# Substitutions in a minibinder against gluconokinase

The target, bacterial gluconokinase: MIVLVMGVSGAGKTTVGARLARELGWELVDADDFHPAANIEKMRAGKPLDDRDRAPWIAALAARIRQLLDEGRGAVIACSALKAAYRAQLLVDPARMRLVHLTGDPALIAARLSARKDHFMPPGLLSTQLAALEPPEDAIRADVGGTPEEIVAAVRRALGV

The starting binder, a 71-residue minibinder: QTEEEREFDREYDKQIRFGQRMAEEYEGSPKIHSVILDYINRFKDLKRRGASLKELMELFEQFLAFLITAQ

Co-folded model of the target and the binder:
Amino acid sequence: MIVLVMGVSGAGKTTVGARLARELGWELVDADDFHPAANIEKMRAGKPLDDRDRAPWIAALAARIRQLLDEGRGAVIACSALKAAYRAQLLVDPARMRLVHLTGDPALIAARLSARKDHFMPPGLLSTQLAALEPPEDAIRADVGGTPEEIVAAVRRALGV
Amino acid sequence: QTEEEREFDREYDKQIRFGQRMAEEYEGSPKIHSVILDYINRFKDLKRRGASLKELMELFEQFLAFLITAQ
């Protein structure tokens, strides 16, 4: 089984994903590690990525997912996956894959992203991601309001693992 | 010290703290984390060079665009 953990920045994809993978003895795959160098260079320059830039990133991640499936390995994939078209490409074998959407109170997500001392949160960071989110209809919804332990326990119950 | 210099220092302190929080958020994503550290160093370089408030705010807008794009 491969589990794709999606959501906006600050929803806890890496924290929840890492704990889930550790509890199951599965690999954690972070989608951000699959960006080609050209994408990293554009990001470093403050330039936006378009669909042409993201195509090789999504293809590389999909290839890794297919390899894990072919090897019979369990894994957790941490990926924002905000667009339905990207999710469709990453769900290479829907019968052997599950989608988990970390979602909940935007105020809680914003608090997690803010600077600790002064709670500074730049305008537009979270709202732009929420506007880009195309919510999945068939995902396991995991509320971000609990501790990582509670969230992972709920996700495991829903997955039957 | 001018009002612009005082505002620069206030904005700089906020931006550095936020940059450090983002470095913590992406600690598990080495490629993204390295870009965050590069931005933090560029903020520090602006302060060291006595750059303008406009230059600071423009760099911060680039940093936000990066964080939005890094999906």
């Amino acid at each position: 089984m491969i589990v794709l953990v999606m959501g906006v920045s600050g929803a806890g994809k890496t924290t929840v994903g890492a704990r889930l993978a550790r509890e199951l003895g599965w690999e954690l795959v972070d989608a951000d590690d699959f960006h080609p160098a050209a994408n990293i260079e554009k990001m470093r320059a403050g330039k936006p990525l378009d669909d042409r830039d993201r195509a090789p990133w999504i293809a590389a991640l999909a290839a890794r997912i297919r390899q894990l499936l072919d090897e019979g390995r369990g894994a957790v994939i941490a990926c924002s996956a905000l667009k339905a078209a990207y999710r469709a490409q990453l769900l290479v074998d829907p019968a052997r894959m599950r989608l988990v959407h970390l979602t909940g109170d935007p105020a809680l997500i914003a608090a997690r992203l803010s600077a600790r001392k002064d709670h500074f949160m730049p305008p537009g960071l979270l709202s732009t991601q929420l506007a880009a989110l195309e919510p999945p209809e068939d995902a396991i919804r995991a509320d971000v309001g609990g501790t990582p332990e509670e969230i992972v326990a709920a996700v495991r119950r829903a997955l039957g693992v | 010290q001018t009002e612009e210099e005082r505002e620069f220092d206030r904005e700089y302190d906020k931006q550095i703290r936020f940059g450090q929080r983002m470095a913590e958020e992406y600690e598990g994503s080495p490629k993204i984390h390295s870009v965050i550290l590069d931005y933090i160093n560029r903020f520090k370089d602006l302060k060291r060079r006595g750059a303008s408030l406009k230059e600071l705010m423009e760099l911060f807008e680039q940093f936000l665009a990066f964080l939005i794009t890094a999906q």

The binder's three helices meet several parts of the target: loop residue Ser9, the acidic patch at Asp30–Asp33, the stretch from Met43 to Leu49, and the segment from Arg112 to Gln129. All structures and outcomes here come from computation, with no binding measured in an experiment. Each candidate is built on and compared with the baseline, the best design so far.

## p.Gln62Glu

Problem: Gln62, in the binder's helix 3, grazes target Ala45 and Gly46. What happens if it becomes acidic?

Solution: The substitution is predicted to be harmful. Glu62 only brushes target Arg44, and binder Glu24 loses its salt bridge to target Arg116. The new charge apparently finds no firm partner.

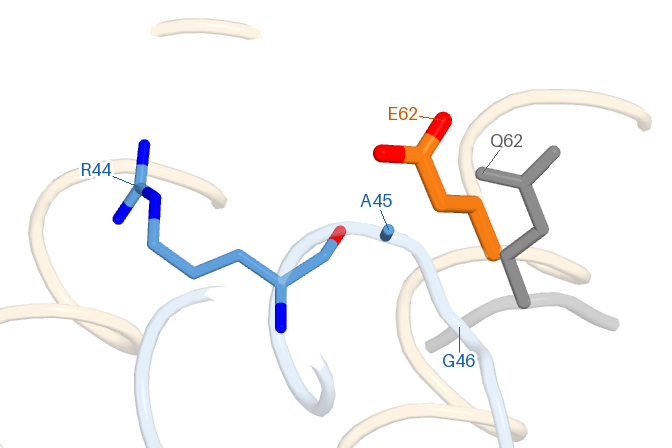
The p.Gln62Glu substitution beside target Arg44, Ala45 and Gly46, with the old side chain gray, the new one orange and target residues blue. In every panel, a dashed line is a polar contact in that particular model; a bond that most other predictions lack is treated as absent in the text.

## p.Gln71Asn

Problem: The binder's terminal Gln71 hydrogen-bonds to target Ser9 and rests against Gln129. How does a shorter amide fare?

Solution: This is a predicted gain, and Asn71 enters the baseline. It keeps both contacts and adds a hydrogen bond from its backbone to target Ser80, perhaps because the shorter side chain lets the terminus settle closer.

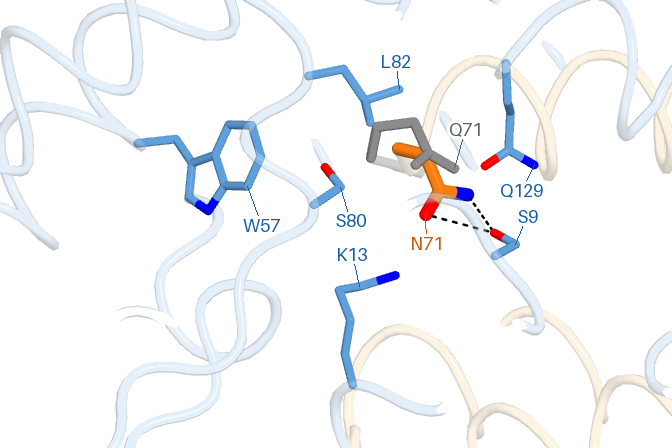
The p.Gln71Asn substitution with target Ser9, Ser80 and Gln129.

## p.Glu24Asn

Problem: Glu24, in helix 1, forms a salt bridge with target Arg116. What does a neutral amide do here?

Solution: A large loss is predicted. Asn24 holds no lasting contact, and neighbouring binder Glu25 loses its contacts too. The charge pair probably anchors this part of the helix.

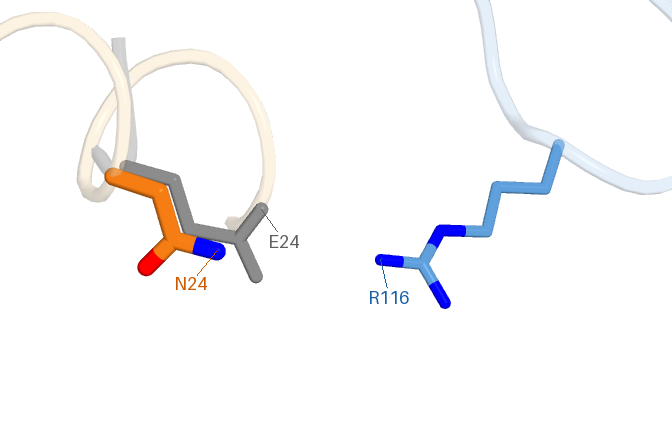
The p.Glu24Asn substitution with target Arg116.

## p.Tyr26Ile

Problem: Tyr26, in helix 1, hydrogen-bonds to target Ser9. What follows from an aliphatic replacement?

Solution: The change is predicted to be harmless, with no real gain, so the baseline stands. Ile26 merely skims target Asp32. New hydrogen bonds from binder Thr69 and Asn71 to target Arg54 may offset those lost.

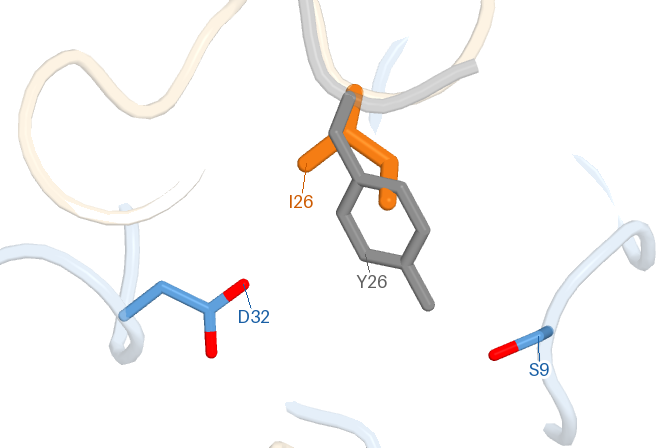
The p.Tyr26Ile substitution with target Ser9 and Asp32.

## p.Arg17Ile

Problem: In this baseline, Arg17 of helix 1 makes a salt bridge with target Asp118. How does a branched hydrophobe compare?

Solution: It brings a predicted loss. Ile17 lies against target Ala115, the bridge disappears, and binder Asn71 loses its bond to target Ser80. Isoleucine may suit this charged loop poorly, though the contacts do not settle the cause.

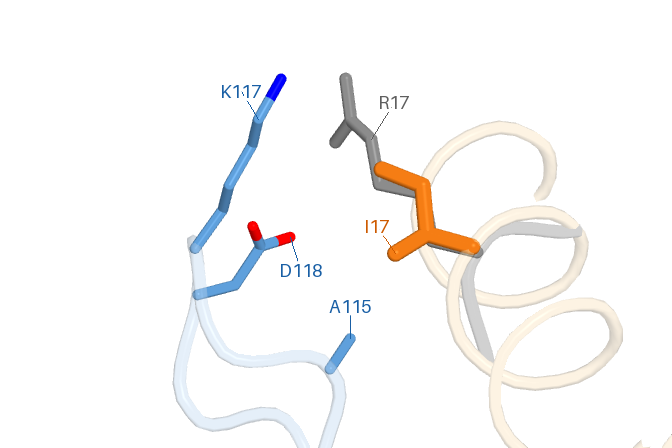
The p.Arg17Ile substitution with target Ala115, Lys117 and Asp118.

## p.Glu25Thr

Problem: Glu25, in helix 1, hydrogen-bonds to the backbone of target Gly10 and leans on Leu113. What if it becomes threonine?

Solution: Threonine is predicted to be very harmful. It makes no stable contact with the target, probably because it is too short to reach either partner.

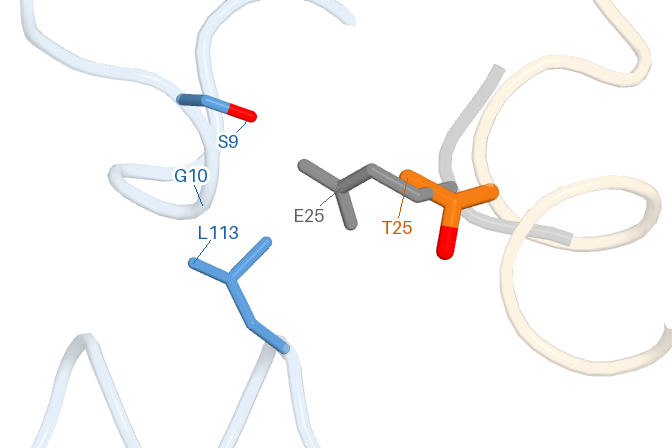
The p.Glu25Thr substitution with target Ser9, Gly10 and Leu113.

## p.Arg21Tyr/p.Asn71Lys

Problem: Arg21, in helix 1, bonds to the backbone of target Arg112, touches Ala115 and sits near the like-charged Arg116. Binder Asn71 contacts target Ser9, Ser80 and Gln129. What happens when both change?

Solution: The pair gives a large predicted loss. The binder can no longer be placed reliably, so no new contacts can be read, and neither substitution can be singled out.

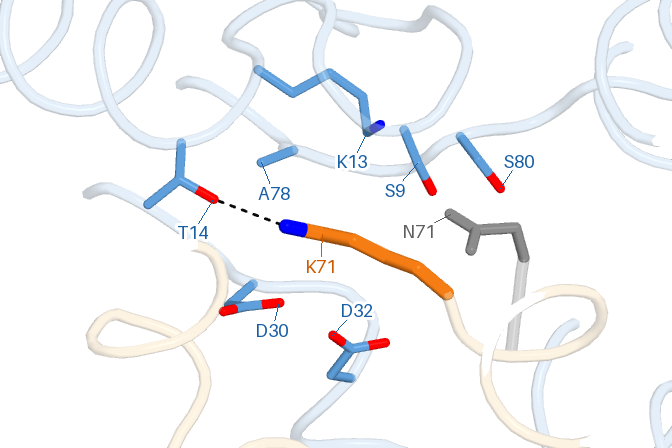
The p.Asn71Lys substitution with target residues including Ser9, Asp30, Asp32 and Ser80.

## p.Gln62Lys

Problem: Binder Gln62 still only grazes target Ala45 and Gly46. What does a positive charge do there?

Solution: Lysine is predicted to be helpful and joins the baseline. It settles against target Gly46, while binder Thr69 gains a hydrogen bond to target Arg54. With no salt bridge formed, its longer reach may explain why it outdoes glutamine and glutamate.

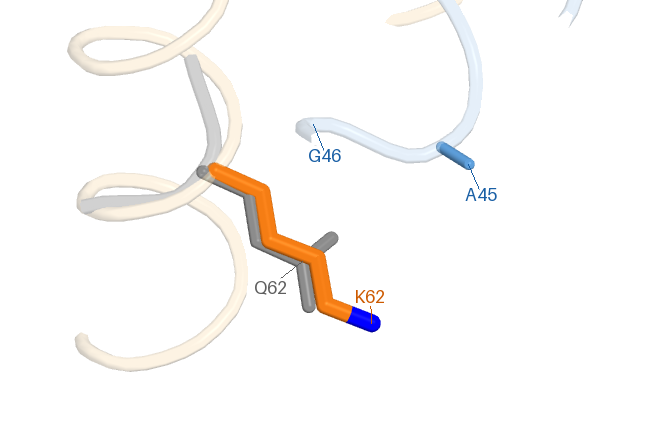
The p.Gln62Lys substitution with target Ala45 and Gly46.

## p.Arg42Leu

Problem: Arg42, in helix 2, hydrogen-bonds to the backbone of target Arg44. How does leucine do in its place?

Solution: The predicted loss is large. Leu42 has no persistent contact, and binder Ser34, Val35 and Tyr39 each lose a contact with target Met43 or Arg44. Leucine's side chain cannot donate a hydrogen bond, which likely loosens the helix's grip.

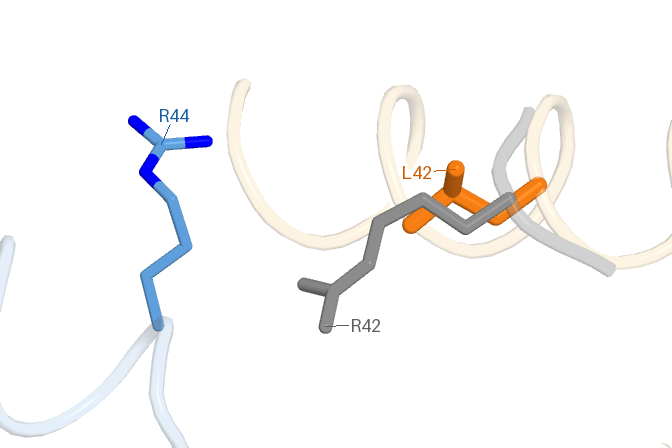
The p.Arg42Leu substitution with target Arg44.

## p.Leu64Glu/p.Ala65Ile

Problem: In helix 3, Leu64 rests on target Pro122 and Ala65 just reaches Gly46. What comes of making one acidic and the other bulkier?

Solution: Together they yield a predicted gain, and both are carried forward. Glu64 still touches target Pro122, while Ile65 spreads across Gly46, Lys47 and Pro48. Fuller coverage of that loop is a plausible reason, but neither substitution is tested alone.

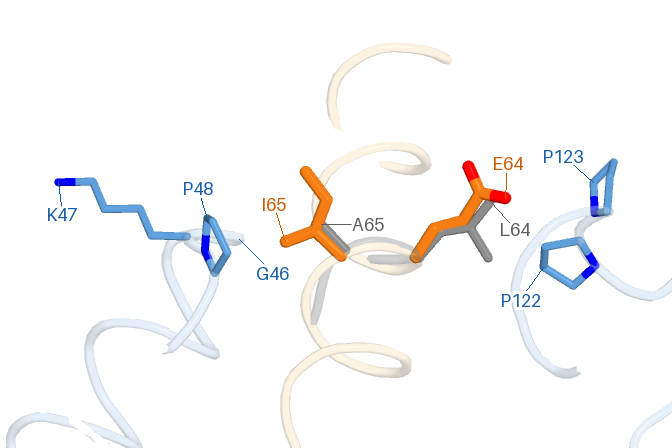
The p.Leu64Glu/p.Ala65Ile substitutions with target Gly46, Lys47, Pro48 and Pro122.

## p.Tyr39Ile

Problem: Tyr39, in helix 2, lies against target Arg44 and hydrogen-bonds to the backbone of Met43, Arg44 and Gly46. What does isoleucine make of this site?

Solution: It is predicted to be severely harmful. Ile39 keeps no regular contact, and binder Ile32 and Val35 come off target Met43. The site seems to need tyrosine's reach and hydroxyl.

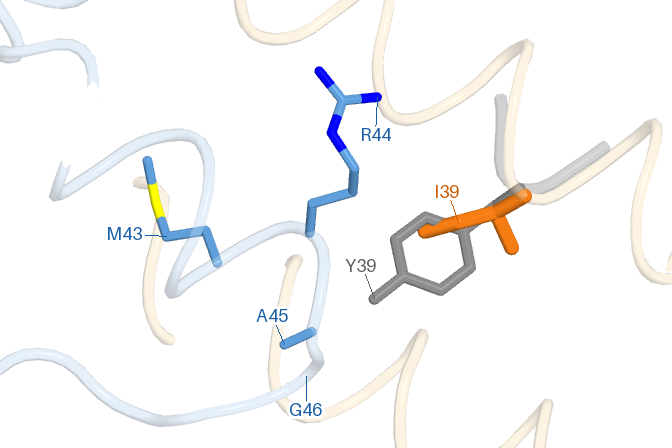
The p.Tyr39Ile substitution with target Met43, Arg44, Ala45 and Gly46.

## p.Asp38Glu

Problem: Asp38, in helix 2, forms a salt bridge with target Arg44. What does an extra methylene change?

Solution: The result is a predicted loss. Glu38 keeps the bridge and lies along target Arg44, but binder Ser34 loses its bond to that arginine and Val35 leaves target Met43. The longer acid may disturb the spacing its neighbours need.

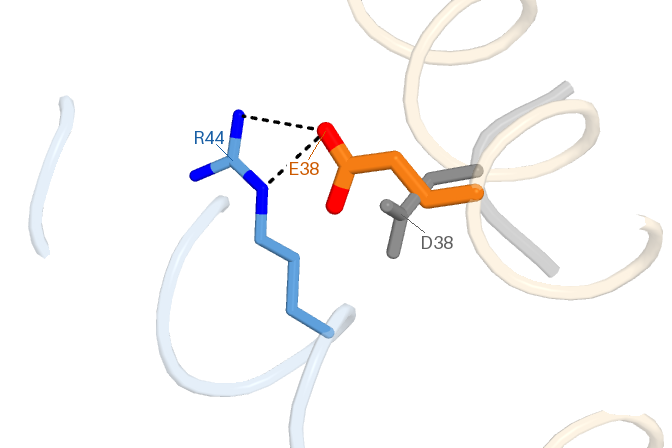
The p.Asp38Glu substitution with target Arg44.

## p.Arg21Phe/p.Phe66Met

Problem: Binder Arg21 bonds to the backbone of target Arg112 and now touches Ser114 and Ala115, near Arg116. Phe66, in helix 3, meets target Met43. How do phenylalanine and methionine compare?

Solution: This candidate is predicted to be harmful. Phe21 contacts target Leu113, Arg116 and His119 without the backbone bond, while Met66 stays on Met43. The missing bond may matter, but either substitution could be responsible.

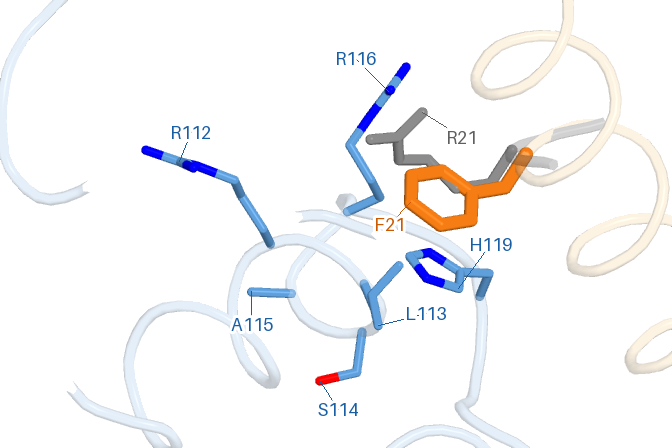
The p.Arg21Phe substitution with target Arg112, Leu113, Arg116 and His119.

## p.Ser29Glu

Problem: Ser29, in the loop after helix 1, hydrogen-bonds to target Asp30 and Asp32 and nestles against the latter. What happens with glutamate?

Solution: A loss is predicted. Glu29 finds a hydrogen bond to target Thr14, but gives up those to the aspartates and puts a negative charge beside them, which is likely unfavorable.

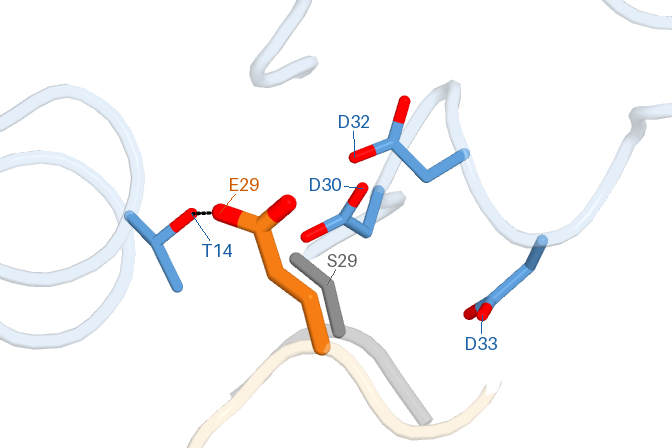
The p.Ser29Glu substitution with target Thr14, Asp30 and Asp32.

## p.Lys14Arg/p.Arg17Gly

Problem: In helix 1, Lys14 lies on target Phe120, and Arg17 now rests against the like-charged Lys117. What if the first becomes arginine and the second loses its side chain?

Solution: The pair is predicted to be harmless but no better, leaving the baseline unchanged. Arg14 keeps the contact with target Phe120, and Gly17 scarcely reaches Ala115. Relief from repulsion might balance the lost contact. Arginine at 17 looks dispensable here, so the earlier loss may reflect isoleucine itself or the different baseline.

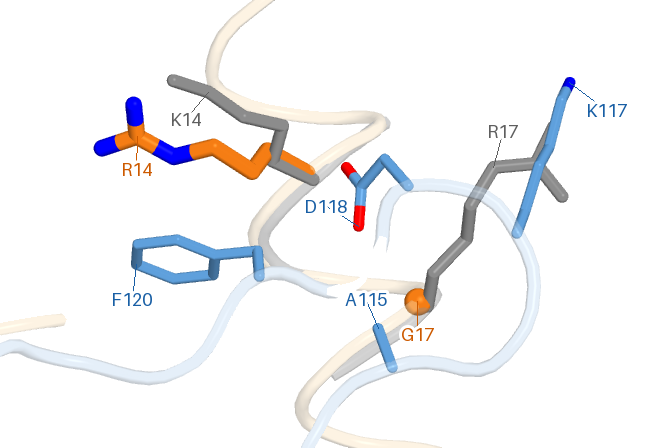
The p.Lys14Arg/p.Arg17Gly substitutions with target Ala115, Lys117 and Phe120.

## p.Ser29Val

Problem: Binder Ser29 still hydrogen-bonds to target Asp30 and Asp32. How does a small nonpolar residue fare?

Solution: Valine produces a large predicted loss. It presses against both aspartates without bonding to them. Since glutamate also forfeits these bonds, the serine hydroxyl is probably what this patch favors.

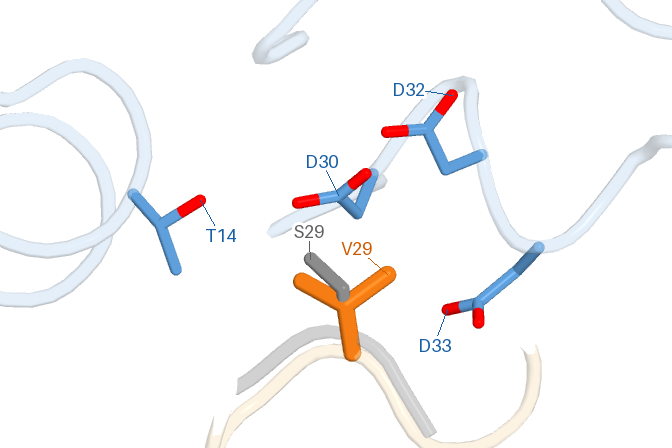
The p.Ser29Val substitution with target Asp30 and Asp32.

## The final design

The best design carries p.Gln62Lys/p.Leu64Glu/p.Ala65Ile/p.Gln71Asn: QTEEEREFDREYDKQIRFGQRMAEEYEGSPKIHSVILDYINRFKDLKRRGASLKELMELFEKFEIFLITAN

It represents a large predicted gain over the start, and its interface is modelled with confidence.

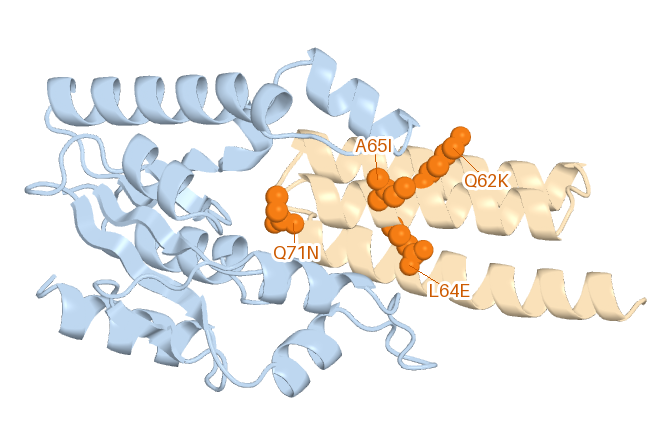
The final complex, with the target pale blue, the binder pale orange and side chains that differ from the start as orange spheres.

## What this target wants

The predictions favor polar side chains of well-matched length. In the binder's helix 1, that means an acid at 24 for target Arg116 and a long glutamate at 25 beside Leu113. Binder position 29 suits a small hydroxyl facing target Asp30 and Asp32. Helix 2 holds the target's Met43–Gly46 stretch best with the short acid Asp38 and the hydrogen-bond donors Tyr39 and Arg42.

Toward the binder's C-terminus, the predictions favor lysine at 62, the Glu64 and Ile65 pair, and asparagine at 71. Binder Phe18 and Phe60 cover target Phe120 and Pro122, though neither is varied. Keeping binder Arg21 is prudent, but it is only ever changed alongside another residue. Position 26 tolerates isoleucine, and 14 and 17 tolerate arginine and glycine together.

The changes to avoid, by these predictions, are shortening binder residues 24 or 25, lengthening 38, placing an acid at 29 or 62, and putting branched hydrophobes at 17, 29, 39 or 42.